The target is a lipocalin-like domain-containing protein.

Target sequence: MKKSIIFCALLVLFCSCSNDNIKAVTTDYQGKWELYQMSGNIPNGETTGAAMEWQEYYFFNTDGSFTKSRTRNGTKTEISGTYIITKIQEESFLELTYKTNSELIGSCYGNNKEELTILPNSVLSSSWKNCDGPGLEYKKTN

Starting antibody Fv, with heavy chain (HC) and light chain (LC) each numbered sequentially: VH: QVQLVQSGAEVKKPGSSVKVSCKVSGGSVINMTVNWVRQAPGQGLEWMGRIVPILGLINYAQKFQGRVTITADESTSTAYMELSSLRSEDTAVYYCARLAGWGPLGIWGQGTMVTVSS VL: DIQMTQSPSSLSASVGDRVTITCQASQDVFSLLNWYQHKPGKAPNLLISDASRLQTGVPSRFSGSGSGTHFTFTISSLQPEDIATYYCQHSLNSALITFGQGTKLEIK

Co-folded model of the target and the binder:
Amino acid sequence: MKKSIIFCALLVLFCSCSNDNIKAVTTDYQGKWELYQMSGNIPNGETTGAAMEWQEYYFFNTDGSFTKSRTRNGTKTEISGTYIITKIQEESFLELTYKTNSELIGSCYGNNKEELTILPNSVLSSSWKNCDGPGLEYKKTN
Amino acid sequence: QVQLVQSGAEVKKPGSSVKVSCKVSGGSVINMTVNWVRQAPGQGLEWMGRIVPILGLINYAQKFQGRVTITADESTSTAYMELSSLRSEDTAVYYCARLAGWGPLGIWGQGTMVTVSS
Amino acid sequence: DIQMTQSPSSLSASVGDRVTITCQASQDVFSLLNWYQHKPGKAPNLLISDASRLQTGVPSRFSGSGSGTHFTFTISSLQPEDIATYYCQHSLNSALITFGQGTKLEIK
Repeated sequence: MKKSIIFCALLVLFCSCSNDNIKAVTTDYQGKWELYQMSGNIPNGETTGAAMEWQEYYFFNTDGSFTKSRTRNGTKTEISGTYIITKIQEESFLELTYKTNSELIGSCYGNNKEELTILPNSVLSSSWKNCDGPGLEYKKTN
Repeated sequence: QVQLVQSGAEVKKPGSSVKVSCKVSGGSVINMTVNWVRQAPGQGLEWMGRIVPILGLINYAQKFQGRVTITADESTSTAYMELSSLRSEDTAVYYCARLAGWGPLGIWGQGTMVTVSS
Repeated sequence: DIQMTQSPSSLSASVGDRVTITCQASQDVFSLLNWYQHKPGKAPNLLISDASRLQTGVPSRFSGSGSGTHFTFTISSLQPEDIATYYCQHSLNSALITFGQGTKLEIK
């Protein structure tokens, strides 16, 4: 299990002697999750559909792998990695770990990881907005 | 609409410290990343570090590690950069800045001249 | 750390000349490379983001290109107000930002 330094430290405090491995996380989130809304602190506000600066989706697989695809200015870029579910207090997250560095990674930590907050109504929300990145919201689209 | 307004120029003795402020208007400092960049006379731009207040993250450039402290105060909506053990080569204009869009530093304070002389 | 190396360190040109400045990154930064203009007494000014995206209000004589490790900044017809120092900067790692050493541009 590849553990986030932040989440692994918290899990160690919570679990003390055991390493809670990812369980069945792959079945709950399997499928395609498409970016449906971008937001930011610039004058344009929120954008949806074709008005968004790029198009993007994740595809999460049952084996704990994923692919991220971004289409921007007609160019499609793809990269892959692995994901786990983590819980901190009352909030649950998908923690994504990429195989290599990439322009697609929206991280506040300067590493090959992303974090998506799991929200009600089948929504994933990127944490990149916490360090002046865009607000990115994803819906499952079977 | 977000503006970064810095404290005024300072003259300091070698061996002392300086604390430059960066007041955020049009938003709250807790919800933004504040970067610090300086330029000494005849030198290029040097990134010193950043703070991400909502995440409690602070990163320093290695050159300044151990001498620089970056903080933020939500109640006054102000970020600070403190540089200790000042030397004459720390004479520079110090800027606070934040990202505009997804990576470039597009929003800058007006700069604070710090002069270190005996 | 990602090191950014600009060439040349300084440059003299006449009004109307085409000016070219290069930036070399020590590792692949994809297209995540920005260009700034810095005039004495003013804050740095972002001109170009993501290698080639001209910022709003920036004159069209400014342009950028490149990807990976090699990037080019061009002023197609130099104007007197373009006297400044120009910097490249990568956006690949927001936790550790690096500028090029700068290119000082002067009028002959």

All structures and binding outcomes here are computer predictions, with none measured in the laboratory.

Problem: The starting antibody is the template for step 1, which makes the swaps HC L55Y, HC L57Q and LC L32E. HC L55 lies against target C108 and N130, HC L57 against target Y109, and LC L32 against target E103. How do more polar side chains fare here?

Solution: The set is predicted to be very harmful, and no reliable binding pose emerges. Nonpolar contact may be lost, and LC E32 would bring a negative charge close to target E103.

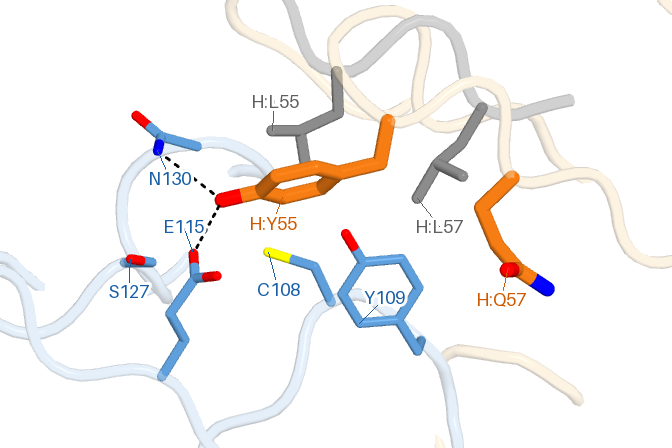
HC L55Y and L57Q near target C108, Y109 and N130, with old side chains gray, new ones orange and target residues blue. These views use one predicted model apiece and draw its polar contacts as dashes; a bond that most other predictions lack is treated as absent in the text.

Problem: Step 2 tries HC V52L, HC I54V, HC R98D and LC R53G. HC V52 and I54 rest on target C131 and N130, respectively. HC R98 forms a salt bridge with target D132, and LC R53 with target E53, though it also sits near the like-charged target R72. What happens?

Solution: These swaps are predicted to be severely harmful, leaving the antibody without a dependable placement. Charge is a plausible cause, since neither salt bridge could survive and HC D98 could repel target D132.

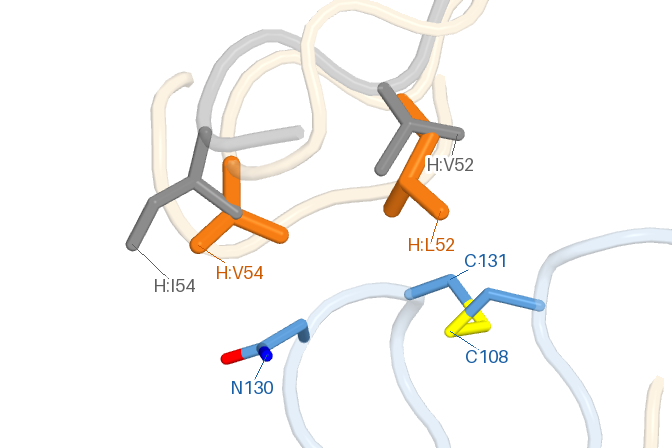
HC V52L and I54V, overlaid on the template's pose, near target C108, N130 and C131.

Problem: Step 3 combines HC I54V, HC L57R and LC L32F. The old residues contact target N130, Y109 and E103, respectively. What is the effect?

Solution: The combination is predicted to be very harmful. With no trustworthy pose to inspect, it is only a guess that the bulkier arginine and phenylalanine fit poorly where leucines sat.

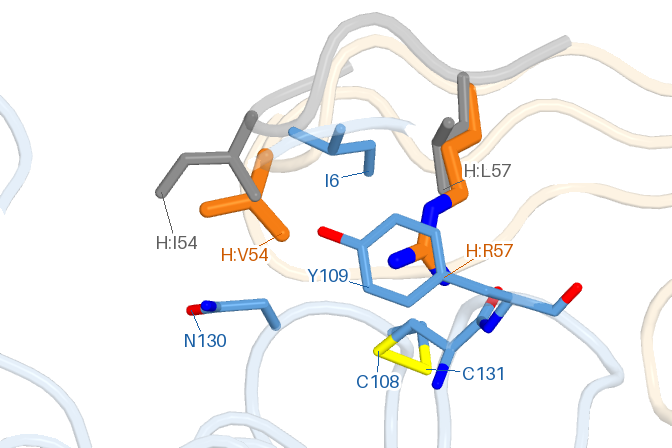
HC L57R and I54V, superimposed on the template's pose, near target C108, Y109 and N130.

Problem: Step 4 changes CDR-H3 with HC G101Y, G103N and P104Y. HC G101 only grazes target D132, while HC G103 and P104 make no lasting contact. What do larger side chains do here?

Solution: Together they are predicted to be helpful, and this design becomes the template. HC Y101 packs against target W128 and G133, HC Y104 covers target G40, N41 and D132, and HC N103 brushes target S39, G40 and N41. Glycines leave the target's backbone accessible, so the flat rings probably fill space that was unused.

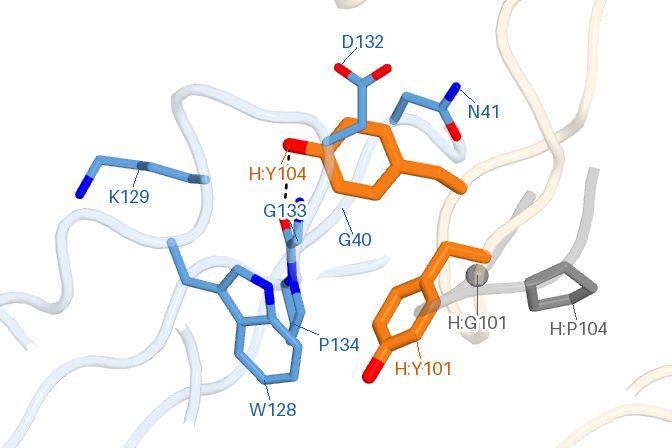
HC G101Y and P104Y near target G40, N41, W128, D132 and G133.

Problem: Step 5 makes HC I54P, LC F30Y, LC L32I and LC L92I. HC I54 contacts target N130, LC F30 contacts target S102 and E103, LC L32 also meets E103, and LC L92 skims target N101. How does the design respond?

Solution: The change is predicted to be strongly harmful. The pose shifts, HC P54 and LC I32 keep only faint contacts, LC Y30 loses target S102, and LC I92 loses touch altogether. A new hydrogen bond from LC N93 to the backbone of target I105 apparently cannot offset the looser packing.

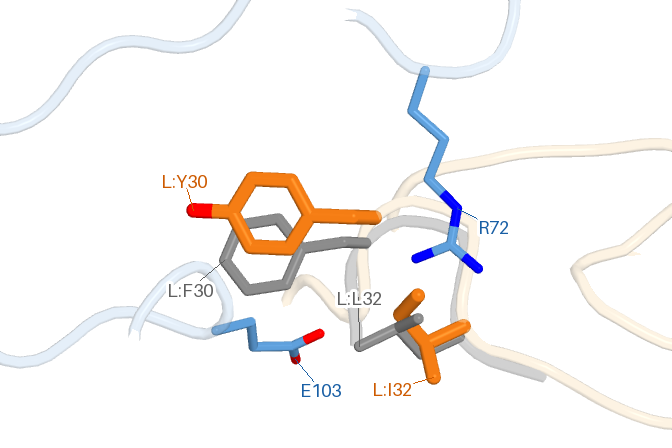
LC F30Y and L32I near target R72 and E103, with the template overlaid on the new pose.

Problem: Step 6 tries HC T33S, Y101G, N103G and Y104A. HC T33 hydrogen-bonds to target D132 and the backbone of C131, and the other residues hold the contacts gained in step 4. What do smaller side chains do?

Solution: Trimming them is predicted to be very harmful, and no credible pose remains. Removing the tyrosine rings likely matters. However, the starting antibody docks without them, so HC S33 or A104 may add a cost of its own.

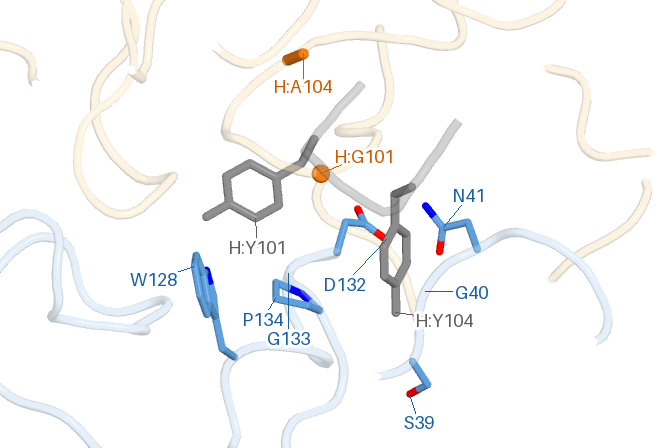
HC Y101G and Y104A near target G40, N41, W128, D132 and G133.

Problem: Step 7 brings in HC N31H, HC M32K, HC L57V and LC S31E. HC N31 and M32 lightly touch target D132, HC L57 spans target C108 and Y109, and LC S31 grazes target E103. Which way does the prediction move?

Solution: This step is predicted to be harmful. In a shifted pose, HC V57 keeps only target Y109, HC K32 still just brushes target D132, and HC H31 and LC E31 make no stable contact. HC R98 also stops packing against D132. Valine's shorter reach and repulsion between LC E31 and target E103 may both contribute.

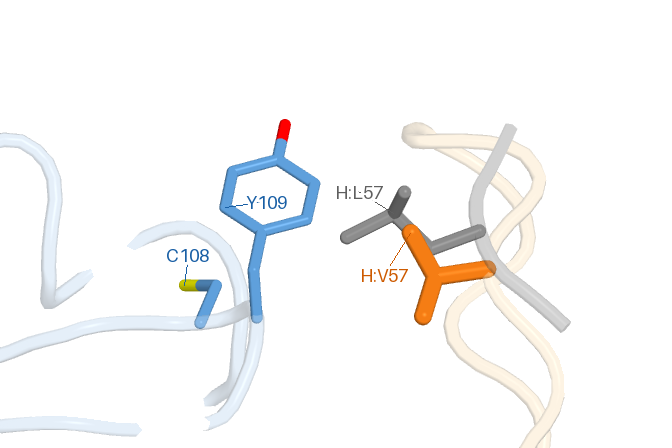
HC L57V beside target C108 and Y109.

Problem: Step 8 makes HC R50K, HC Y104D, LC F30V and LC L32R. HC R50 hydrogen-bonds to the backbone of target C108, and HC Y104 covers target G40, N41 and D132. LC F30 meets target S102 and E103, and LC L32 meets E103. What results?

Solution: The swaps are predicted to be highly harmful. HC D104 gains a hydrogen bond to target N41, and LC R32 bonds to the backbone of target E103 and reaches target W128. But HC K50 loses contact, LC V30 retains only E103, and the salt bridge from HC R98 to target D132 breaks. These losses, with the missing tyrosine ring, seem to outweigh the new bonds.

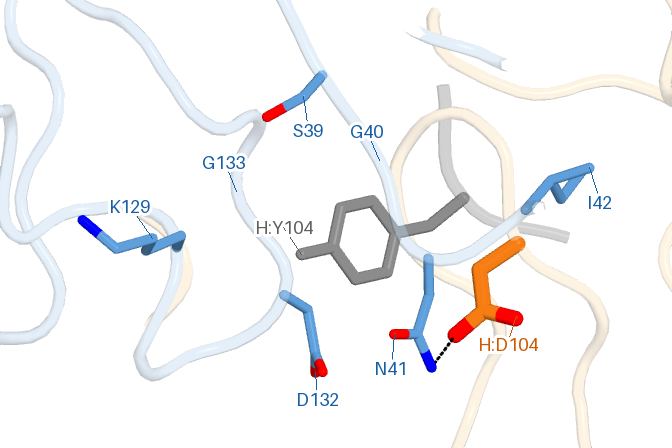
HC Y104D near target G40, N41 and D132.

Problem: Step 9 tests HC L57F, LC S31H and LC L92T. HC L57 rests on target C108 and Y109, while LC S31 and L92 skim target E103 and N101, respectively. How does this set fare?

Solution: It is predicted to be very harmful. The pose moves, HC F57 contacts only target Y109, LC H31 stays marginal and LC T92 loses contact. HC R50 also gives up its bond to target C108. Leucine at HC 57 may best preserve the fit around that cysteine.

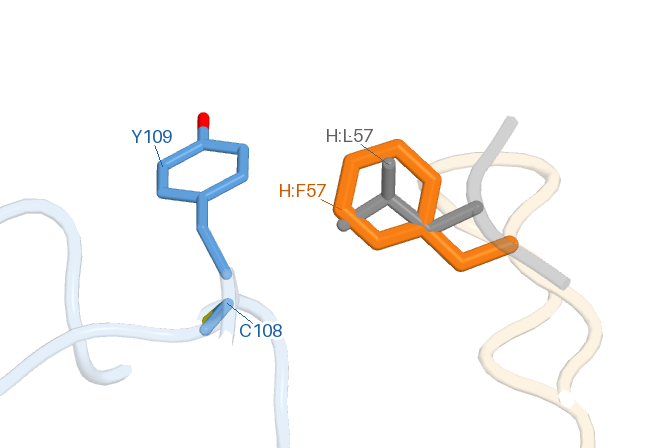
HC L57F beside target C108 and Y109.

Problem: Step 10 combines HC V52N, HC N103S, LC S31N and LC R53K. HC V52 lies on target C131, HC N103 brushes target S39 to N41, and LC S31 grazes target E103. LC R53 pairs with target E53, near target R72. What is the outcome?

Solution: The group is predicted to be severely harmful and yields no reliable pose. Polar asparagine may suit target C131 less than valine does, and lysine may not reproduce arginine's geometry, but neither idea is tested alone.

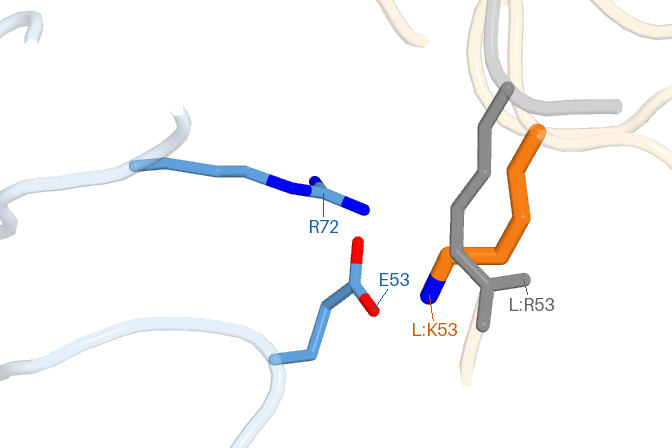
LC R53K, overlaid on the template's pose, near target E53 and R72.

Problem: Step 11 makes HC M32F, T33A, P53V and L105S. HC T33 hydrogen-bonds to target C131 and D132. HC M32 and L105 lightly touch target D132 and N41, respectively, and HC P53 has no lasting contact. What follows?

Solution: The set is predicted to be helpful and is carried forward as the template. HC A33 packs on target C131 and keeps the backbone bond to D132, while the backbone of HC S105 bonds to target N41. HC F32 makes only light contact and HC V53 none. Hydrogen bonds also appear from LC S31, N93 and S94 to target E103, N101 and W128, respectively, suggesting that the whole antibody settles more snugly.

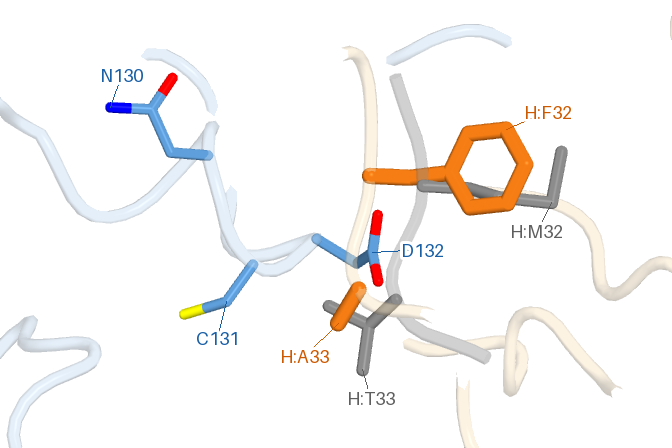
HC T33A and M32F near target N130, C131 and D132.

Problem: Step 12 tries HC L99N, W102F and N103D. HC L99 has no stable contact, HC W102 lies against target M38, E53, W54 and P134, and HC N103 skims target G40 to I42. How does the loop respond?

Solution: These swaps are predicted to be harmful. HC N99 reaches target D132 and HC D103 reaches target I42, but HC F102 retains only target M38 and W54. HC Y104 also loses its contacts with target G40 and G133. Tryptophan's broader ring probably fills this site better.

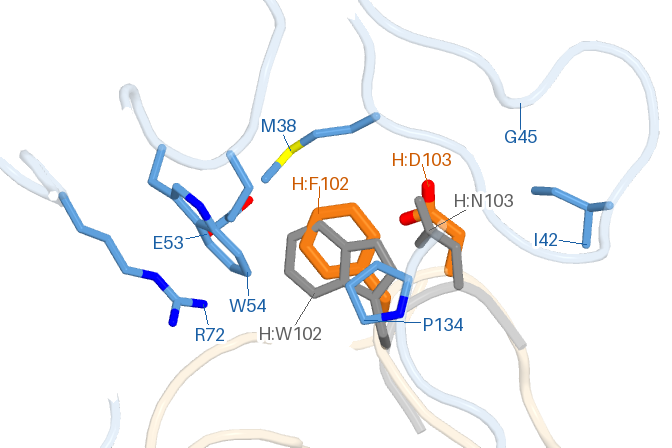
HC W102F and N103D near target M38, I42, E53, W54 and P134.

Problem: Step 13 introduces HC N31K, HC L55F, HC A100G and LC I97R. Among the old residues, only HC L55 holds a steady contact, against target C108 and N130. What is the effect?

Solution: The combination is predicted to be helpful, making it the new template. LC R97 forms a salt bridge with target D132, and HC F55 adds target S127 to the leucine's contacts. HC K31 brushes target K129 and N130, and HC G100 stays clear. HC N35 now hydrogen-bonds to target D132, HC N103 bonds to the backbone of target S39, and HC A33 trades its backbone bond from D132 to N130. Better pairing of the aspartate and wider aromatic coverage likely outweigh the packing lost by HC V52 and R98.

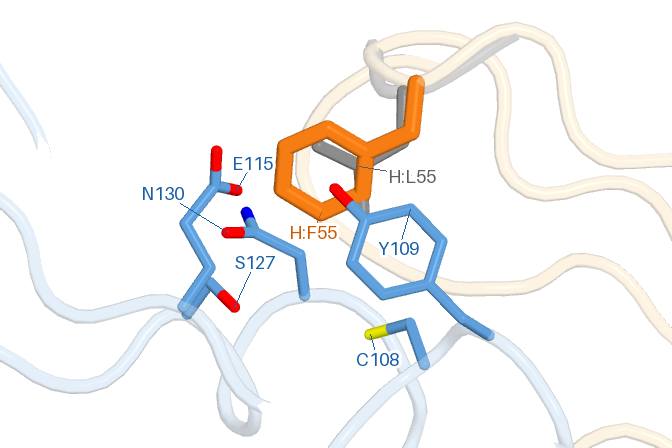
HC L55F near target C108, S127 and N130.

Problem: Step 14 makes HC F32L, R50F, F55G and Y104F. HC F32 grazes target N130, and HC R50 bonds to the backbone of target C108. HC F55 covers target C108, S127 and N130, and HC Y104 covers target G40 and N41. How does the design fare?

Solution: The step is predicted to be harmful. HC L32 stays peripheral, and HC F104 keeps the tyrosine's packing while adding target D132. HC G55 loses contact, HC F50 cannot make arginine's hydrogen bond, and LC S94 loses its bond to target S107. A weaker hold around target C108 is the likeliest explanation.

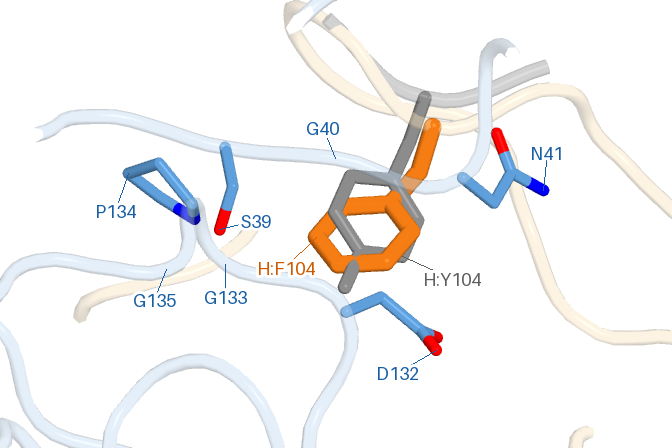
HC Y104F near target G40, N41 and D132.

Problem: Step 15 tests HC F55I, HC Y101I and LC L92F. HC F55 rests on target C108, S127 and N130, HC Y101 rests on target W128, G133 and P134, and LC L92 skims target N101. What happens?

Solution: This set is predicted to be harmful. HC I55 meets target C108 and Y109, HC I101 meets target D132 and G133, and LC F92 packs on target N101. HC R98 regains its salt bridge, but the hydrogen bonds gained in step 13 by HC A33, N35 and N103 disappear. Branched side chains seem to cover these surfaces less well than rings.

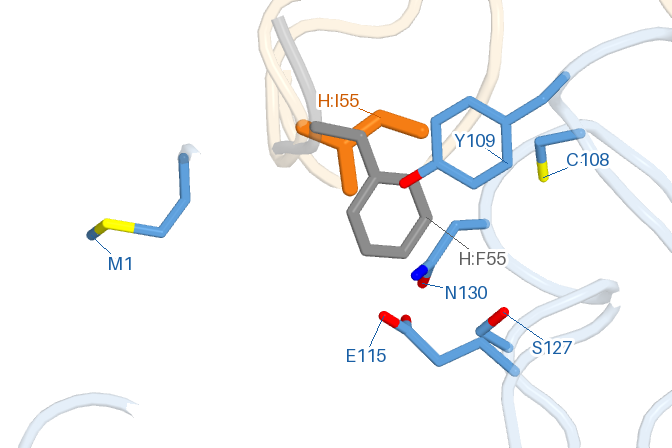
HC F55I near target C108, Y109, S127 and N130.

The best design is the template from step 13, which carries the swaps of steps 4, 11 and 13. It has a confidently modelled interface and is predicted to bind far better than the starting antibody.

Final sequence: VH: QVQLVQSGAEVKKPGSSVKVSCKVSGGSVIKFAVNWVRQAPGQGLEWMGRIVVIFGLINYAQKFQGRVTITADESTSTAYMELSSLRSEDTAVYYCARLGYWNYSGIWGQGTMVTVSS VL: DIQMTQSPSSLSASVGDRVTITCQASQDVFSLLNWYQHKPGKAPNLLISDASRLQTGVPSRFSGSGSGTHFTFTISSLQPEDIATYYCQHSLNSALRTFGQGTKLEIK

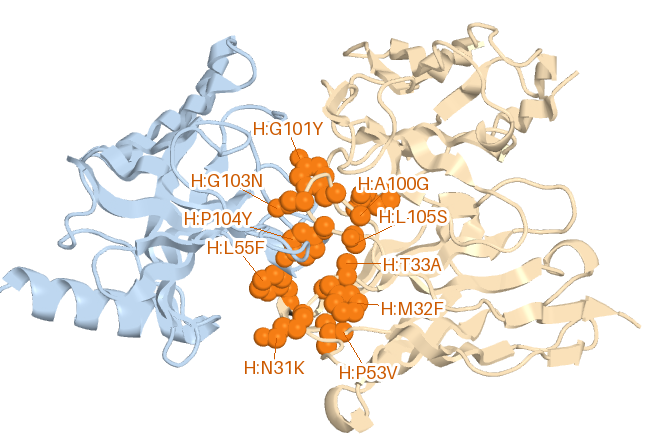
The final complex, with the target pale blue, the antibody pale orange and side chains that differ from the start as orange spheres.

Because every step changes several residues, preferences at single positions remain inferences. The predictions favor aromatic rings on this loop-rich surface: HC Y101 against target W128, G133 and P134, HC W102 against target M38, E53 and W54, and HC Y104 over target G40 and N41. Around target C108 and N130, they favor nonpolar HC I54, F55 and L57, with HC R50 bonding to the target backbone. LC F30 and L32 cover the target loop from N101 to E103.

The favored design also matches charges, pairing LC R97 with target D132, LC R53 with target E53, and LC D50 with target R72. Small or polar residues at HC 33, 35, 103 and 105 supply hydrogen bonds, many through the backbone. The predictions argue against shrinking the interface rings, replacing HC R50, HC L57 or LC L32, and placing acidic side chains near target D132 or E103.